User: The target is a DUF1018 domain-containing protein, or possibly one domain of it.

Target sequence: MAGVTAEAKARVDALLFEPLAGLSRKRGVSAEAHEKSLARLRGWLSYMSNENLRAMVDLIARHAVKGVWPEEGLIRSWAMTLQCPPPRDCAYARSLIKSAMGRQAMAEGWAVELFQVAKKLGPPPGKYIISRLKQDADSNRHRRRVIRENIEAGRATPDDRRWLEGWHAELAEIEAIQSAVEESEAGNDSDQSGSGRGAAA

Starting minibinder: MRESDEELIERLEKRIEELEEAIENAEKVIKDLEKGGGGPKEKELIKRLKYGLRFAKEQLEDIKEFEEETKEEMSQ

Folding the sequences together gives this model.
Amino acid sequence: MAGVTAEAKARVDALLFEPLAGLSRKRGVSAEAHEKSLARLRGWLSYMSNENLRAMVDLIARHAVKGVWPEEGLIRSWAMTLQCPPPRDCAYARSLIKSAMGRQAMAEGWAVELFQVAKKLGPPPGKYIISRLKQDADSNRHRRRVIRENIEAGRATPDDRRWLEGWHAELAEIEAIQSAVEESEAGNDSDQSGSGRGAAA
Amino acid sequence: MRESDEELIERLEKRIEELEEAIENAEKVIKDLEKGGGGPKEKELIKRLKYGLRFAKEQLEDIKEFEEETKEEMSQ
Repeated sequence: MAGVTAEAKARVDALLFEPLAGLSRKRGVSAEAHEKSLARLRGWLSYMSNENLRAMVDLIARHAVKGVWPEEGLIRSWAMTLQCPPPRDCAYARSLIKSAMGRQAMAEGWAVELFQVAKKLGPPPGKYIISRLKQDADSNRHRRRVIRENIEAGRATPDDRRWLEGWHAELAEIEAIQSAVEESEAGNDSDQSGSGRGAAA
Repeated sequence: MRESDEELIERLEKRIEELEEAIENAEKVIKDLEKGGGGPKEKELIKRLKYGLRFAKEQLEDIKEFEEETKEEMSQ
């Protein structure tokens, strides 16, 4: 939510909520609950392209039985099909880096490429994507070698330097993520099966 | 935020369920639009839904594969 700007929300207002202003809240739902639901949708839908927001208007209008807003879950379901949402923050990408896949990627040298894909696309990669990440990692390893040689020779461009600095910054972030996991596991019994949080209530 | 493998599995299963439901809903909408013999707006909507549906099905397959691999690693 903190990542959604007022300008992004205003775009969703103009393209989706204004055309649908004539729809009513569902019977049995308070005005307050209804407005909170629309506020959640406003923020959540902000990732969608203009054309897909217009398609959402058509879908919502067609399913507005007796002029009533369809259920929030149904609207989100249509949005997911029209345009897969990116991760809302880096939590998913960090979780993937902490996983067995992330540890393998670090050991084999494709962790940076994995992290970049996870931040952009969200879902875990399948075999095809992993094969491409490994190829990208090979290409990027060559590129790093060439840039380092050019730096030593005084021939590196500012763009080459920025690219290399960016790559190293991401690698450092990955190392920090994985080091924090090792420290936590050493401090906690490693036999826990993932339900050690007491947040049942 | 720290996530165990079990918490990751739960999150993947929730996303699988969400995608399966979204795919089912989109298939119903496409079927209804195709029966209606619609105009240009209906044809464009069908085109967008079918495009997104193929992408969603690919993502669903990828997530299921990743979940299976994760579960196998946990059992070894």

What is the site like?

Advisor: It is mostly helical, mixing nonpolar target residues such as Leu59, Met80 and Leu82 with charged ones such as Asp58, Arg62 and Lys127. Two binder helices lie against it. Every structure and binding effect described here comes from computation, not measurement. The best binder so far serves as the reference for each variant.

User: What happens if the binder changes alanine 26 to aspartate and lysine 41 to isoleucine?

Advisor: Computed binding goes down sharply, and the binder has no reliable placement. Ala26 rested against target Thr81, where a charge may be hard to bury. Lys41 only grazed target Asp58. Either substitution could be responsible.

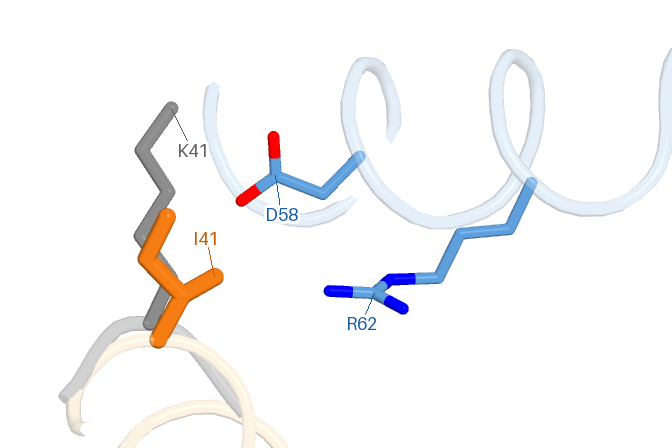
Lysine 41 to isoleucine, overlaid on the reference pose near target Asp58 and Arg62, with the old side chain gray, the new orange and target residues blue. Throughout, dashed lines are the polar contacts of just the one model drawn; the text counts only contacts that most of the models share.

User: And serine 4 to glutamate?

Advisor: It is predicted to be harmless, but no help, so the reference stays. Ser4 had no lasting contact. Glu4 meets target Lys98 and Val181, but repulsion from target Glu185 may offset that.

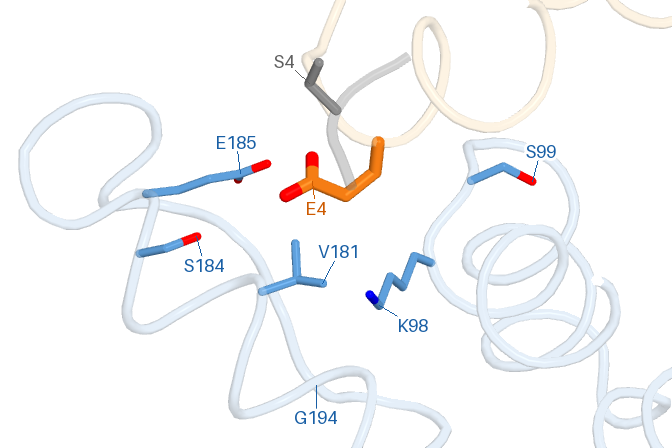
Serine 4 to glutamate, near target Lys98, Val181 and Glu185.

User: Glutamate 6 to arginine, with leucine 45 to alanine?

Advisor: This is a far poorer predicted binder, with no dependable pose. Glu6 had no steady partner, whereas Leu45 covered target Ala55 and Leu59. Losing that nonpolar bulk is the likelier cause, though unproven.

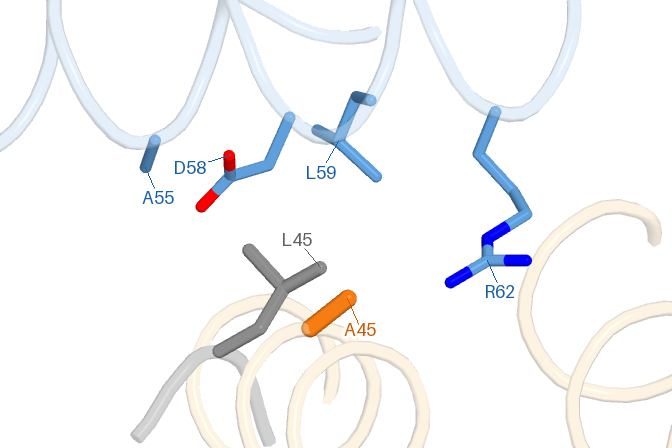
Leucine 45 to alanine, overlaid on the reference pose near target Ala55 and Leu59.

User: What about leucine 33 to tyrosine?

Advisor: It is predicted to stabilize the complex and becomes the reference. Leu33 lay against target Arg62, yet Tyr33 has no steady partner, so local contacts don't explain the gain. Far away, binder Ser4 and Asp5 form new hydrogen bonds to the backbone of target Lys98 and Ala100.

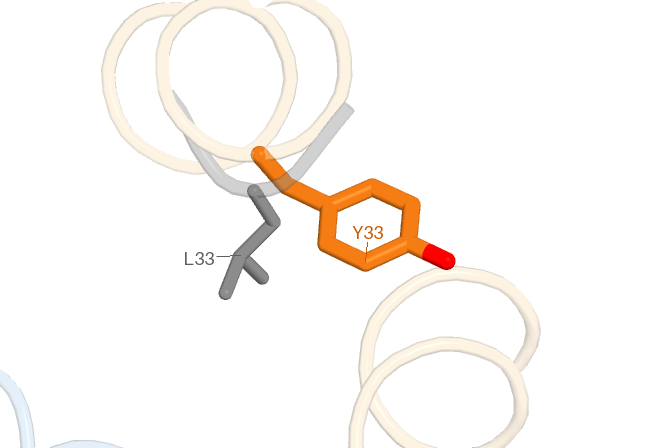
Leucine 33 to tyrosine, with the old binder overlaid on the new pose and no target residue near enough to draw.

User: Aspartate 5 to isoleucine, plus valine 29 to tyrosine?

Advisor: Computed binding goes down, and the binder shifts. Ile5 cannot make aspartate's hydrogen bond to target Ala100. Tyr29 keeps valine's contacts with target Leu59 and His63 but loses Trp78. Both losses may matter.

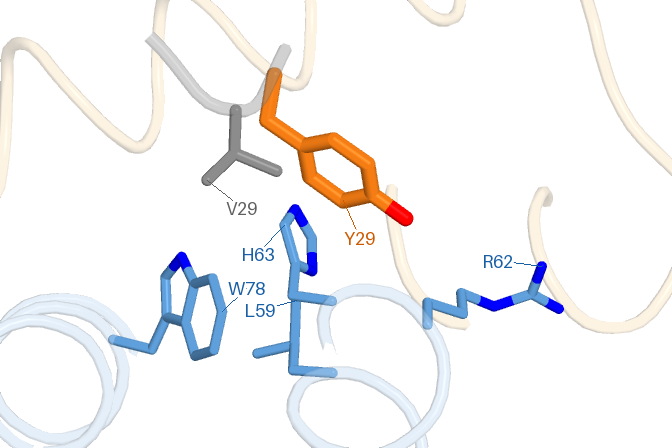
Valine 29 to tyrosine, near target Leu59, His63 and Trp78.

User: How does leucine 8 to tyrosine fare?

Advisor: It is predicted to be harmful. Leu8 sat against target Ser95, Leu96 and Ser99, while Tyr8 meets target Pro124 instead. The pose moves and the hydrogen bonds from binder Ser4 and Asp5 disappear, suggesting the ring fits poorly in these surroundings.

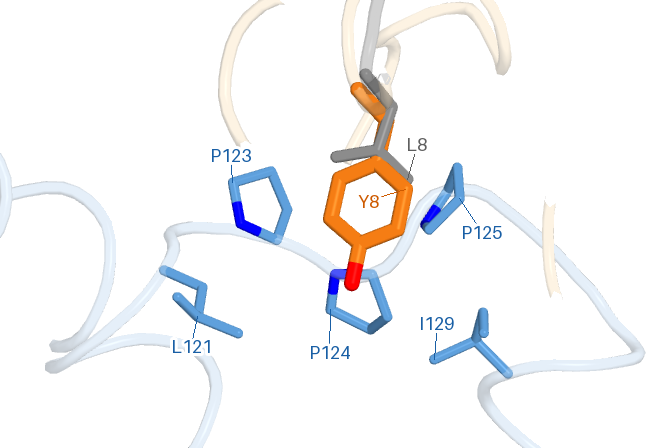
Leucine 8 to tyrosine, near target Pro123 and Pro124, with the old binder overlaid on the new pose.

User: Leucine 45 to aspartate and leucine 49 to serine?

Advisor: The pair is predicted to destabilize the complex greatly, leaving its arrangement uncertain. Leu45 touched target Ala55, Asp58 and Leu59, and Leu49 touched target Thr81 and Leu82. Short polar replacements probably leave this largely nonpolar patch uncovered.

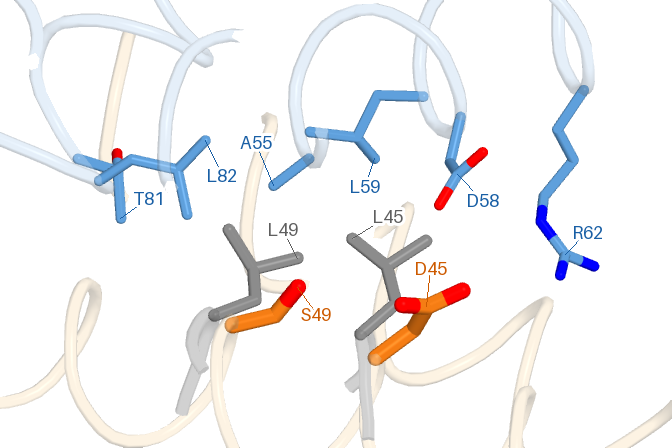
Leucine 45 to aspartate and leucine 49 to serine, overlaid on the reference pose near target Leu59 and Leu82.

User: Alanine 26 to threonine, with glutamate 73 to arginine?

Advisor: Computed binding goes down steeply. Thr26 keeps alanine's contact with target Thr81 and adds a hydrogen bond, while position 73 trades a faint touch on target Ala100 for one on Tyr128. However, the binder shifts and loses its Ser4 and Asp5 hydrogen bonds. A new bond need not mean a better fit.

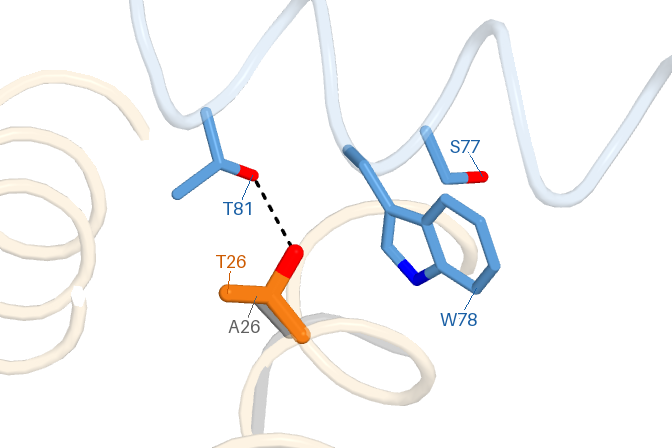
Alanine 26 to threonine, near target Trp78 and Thr81, with the old binder overlaid on the new pose.

User: Lysine 41 to leucine and arginine 48 to asparagine?

Advisor: Together they are predicted to be very harmful, and no trustworthy pose emerges. Lys41 formed a salt bridge with target Asp58. Arg48 formed one with target Glu51, besides contacting Asn52 and Leu82. Neutral replacements can make neither bridge, which plausibly explains the drop.

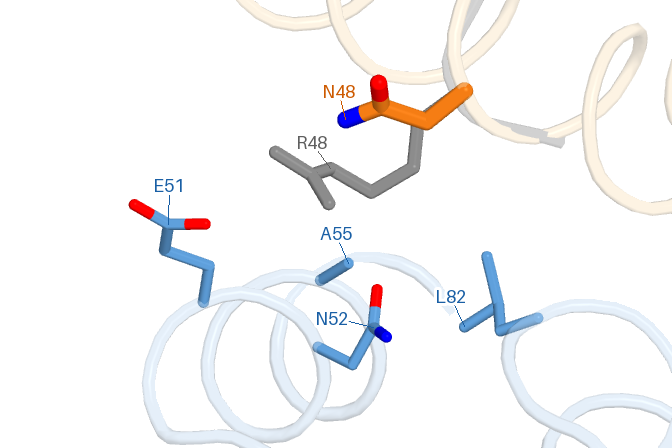
Arginine 48 to asparagine, overlaid on the reference pose near target Glu51 and Asn52.

User: Serine 4 to glutamate, combined with lysine 41 to arginine?

Advisor: This is a better predicted binder, and both substitutions enter the reference. Arg41 keeps the salt bridge to target Asp58 and also lies against that residue. Glu4 gives up serine's hydrogen bond to target Lys98 but still touches it and reaches Val181. Glu4 alone made no difference earlier, hinting at Arg41, but that was before Tyr33.

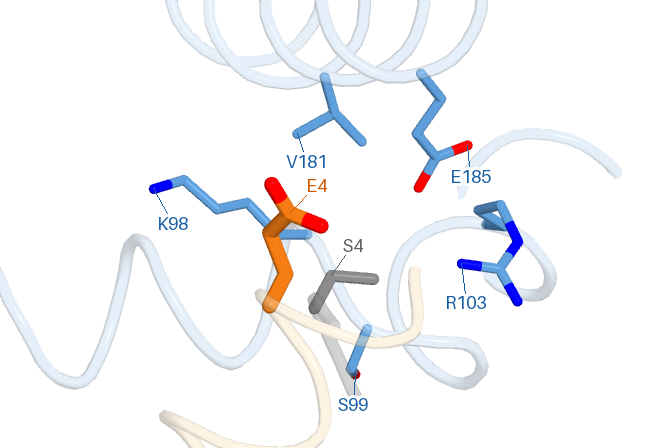
Serine 4 to glutamate, near target Lys98, Arg103, Val181 and Glu185.

User: Valine 29 to arginine, plus glutamate 73 to asparagine?

Advisor: Computed binding goes down drastically, with no credible placement. Val29 nestled among target Leu59, His63 and Trp78, an unpromising spot for a long charged chain. Glu73 only brushed target Ala100, so Arg29 is the stronger suspect.

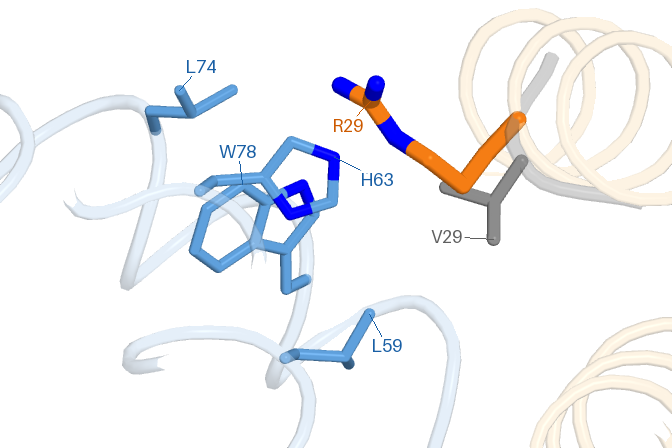
Valine 29 to arginine, near target Leu59, His63 and Trp78.

User: And glycine 52 to leucine?

Advisor: This single substitution is predicted to destabilize the complex severely, leaving the pose unresolved. Gly52 just skimmed target Thr81. There is probably no room for leucine, so even a position with little contact can matter.

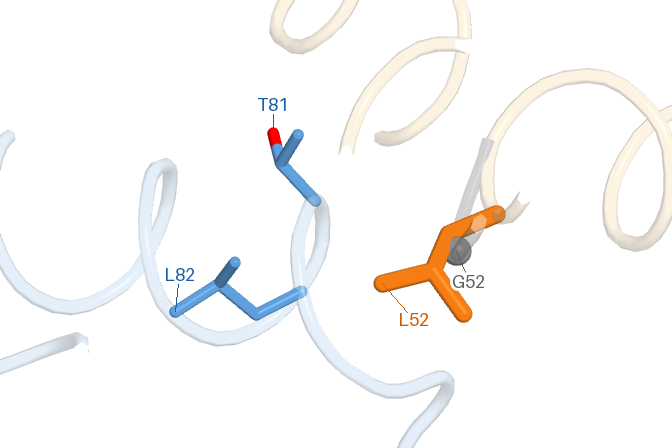
Glycine 52 to leucine, near target Thr81 and Leu82.

User: Glutamate 18 to valine, with valine 29 to leucine?

Advisor: The result is a much poorer predicted binder. Position 18 still touches target Met80, but Leu29 loses target His63 and only grazes Leu59 and Trp78. Binder Ala22 and Asn25 also lose contacts. Shape may count at position 29 as well as hydrophobicity, though Val18 could contribute.

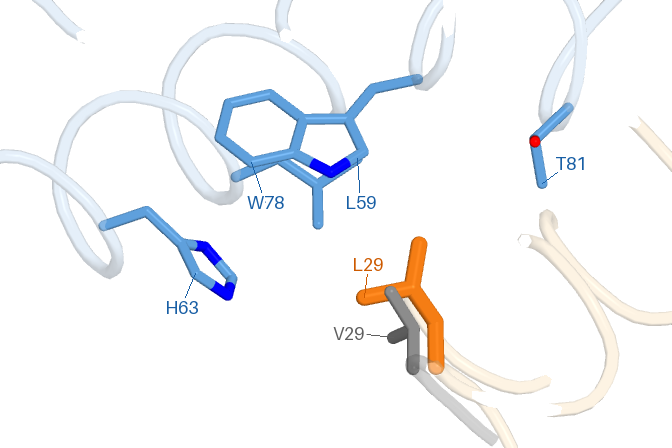
Valine 29 to leucine, near target Leu59, His63 and Trp78.

User: Leucine 45 to glutamate and glycine 52 to proline?

Advisor: They are predicted to be highly harmful, and the binder finds no convincing position. Glu45 would put a negative charge where leucine met target Leu59 and Asp58. Pro52 may kink the binder helix beside target Thr81.

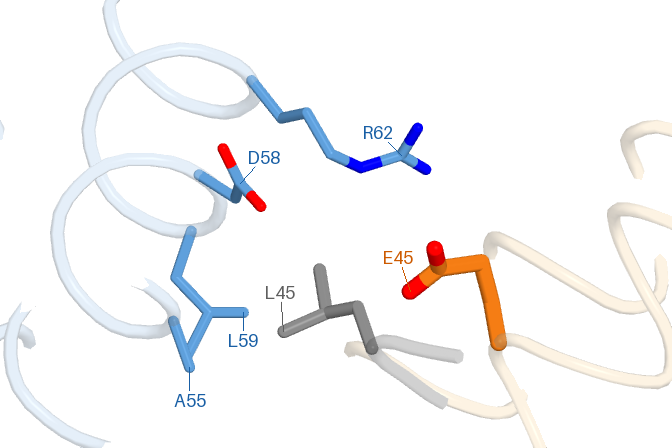
Leucine 45 to glutamate, overlaid on the reference pose near target Asp58 and Leu59.

User: Alanine 22 to histidine, plus alanine 26 to valine?

Advisor: Computed binding goes down a long way, with no reliable pose. Ala22 touched target Ser77 and made a backbone hydrogen bond with target Thr81, which Ala26 also touched. Larger side chains probably prevent this close approach.

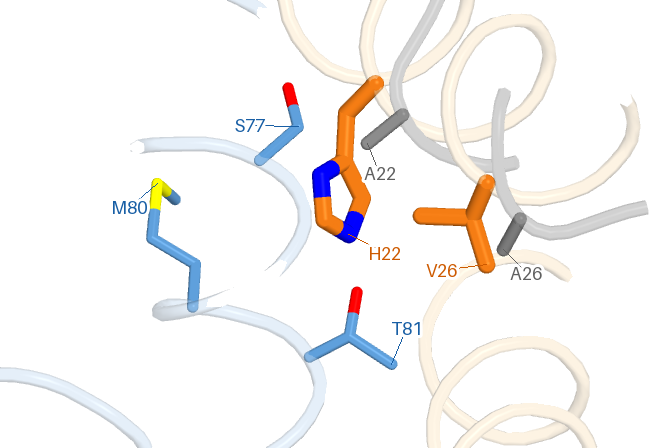
Alanine 22 to histidine and alanine 26 to valine, near target Ser77, Met80 and Thr81.

User: Leucine 19 to valine and glutamate 65 to glutamine?

Advisor: Computed binding is about unchanged, so neither is kept. Val19 loosens leucine's contact with target Met80, and Gln65 loses the salt bridge to target Lys127. Both contacts appear dispensable here.

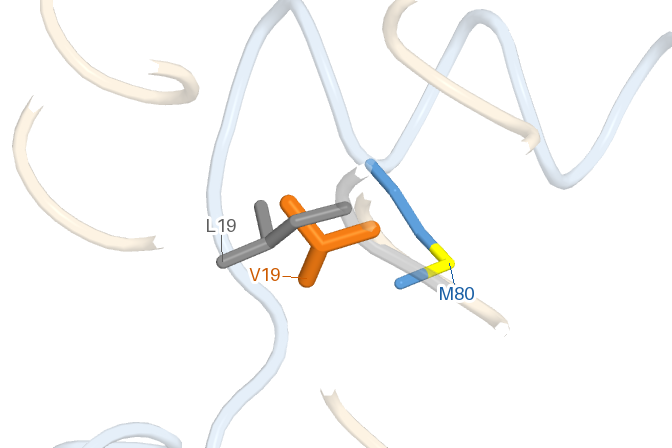
Leucine 19 to valine, near target Met80.

User: Leucine 8 to tyrosine, together with phenylalanine 66 to asparagine?

Advisor: The pair is predicted to stabilize the complex and joins the reference. Leu8 touched target Tyr92 and Ser95, while Tyr8 covers Ser95, Leu96 and Ser99. Asn66 keeps target Pro124 but gives up phenylalanine's contacts with Leu96 and Met101. Binder Glu4 gains a salt bridge to target Arg103. Tyr8 alone was predicted to be harmful, so removing Phe66 may make room for it, although the reference has also changed since then.

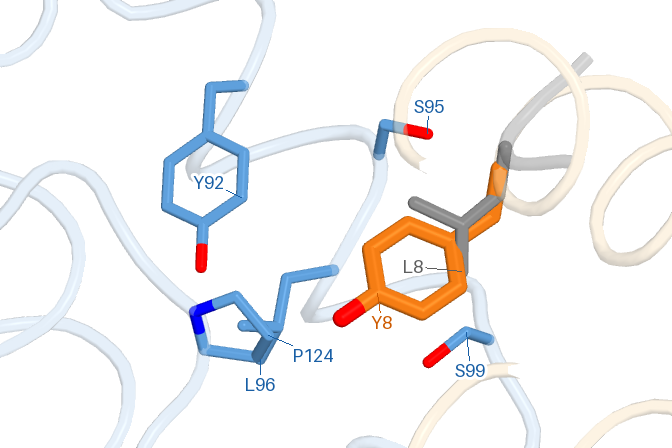
Leucine 8 to tyrosine, near target Ser95, Leu96 and Ser99.

User: Which design is best overall?

Advisor: That one, a far better predicted binder than the start. It carries Glu4, Tyr8, Tyr33, Arg41 and Asn66.

Final sequence: MREEDEEYIERLEKRIEELEEAIENAEKVIKDYEKGGGGPREKELIKRLKYGLRFAKEQLEDIKENEEETKEEMSQ

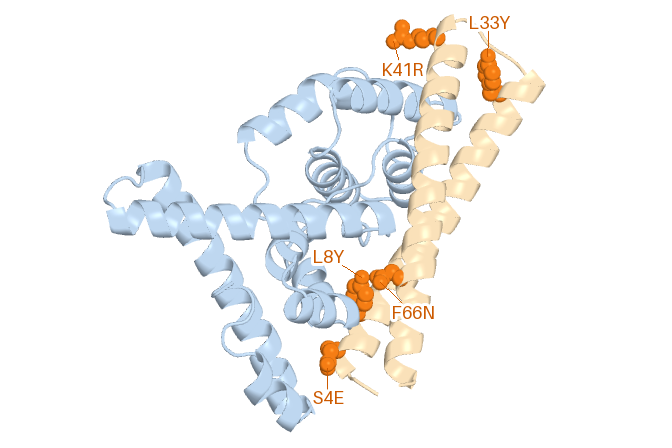
The final complex, with the target pale blue, the binder pale orange and side chains that differ from the start as orange spheres.

User: What does this target want from a binder?

Advisor: The predictions favor a close-fitting nonpolar core: binder Val29 against target Leu59, His63 and Trp78, and binder Leu45 and Leu49 over target Ala55, Leu59 and Leu82. Beside target Thr81, they favor the small binder residues Ala22, Ala26 and Gly52.

Around that core, they favor positive side chains at binder positions 41 and 48, facing the target's Asp58 and Glu51 region, and acidic ones at 4 and 5, near target Arg103. Tyr33 is favored for unclear reasons, and Tyr8 only in the design that also has Asn66.

They argue against bulk beside target Thr81, charged or shortened side chains in the core, and removing both positive charges at binder positions 41 and 48. Most of this rests on paired substitutions, so individual preferences remain inferences.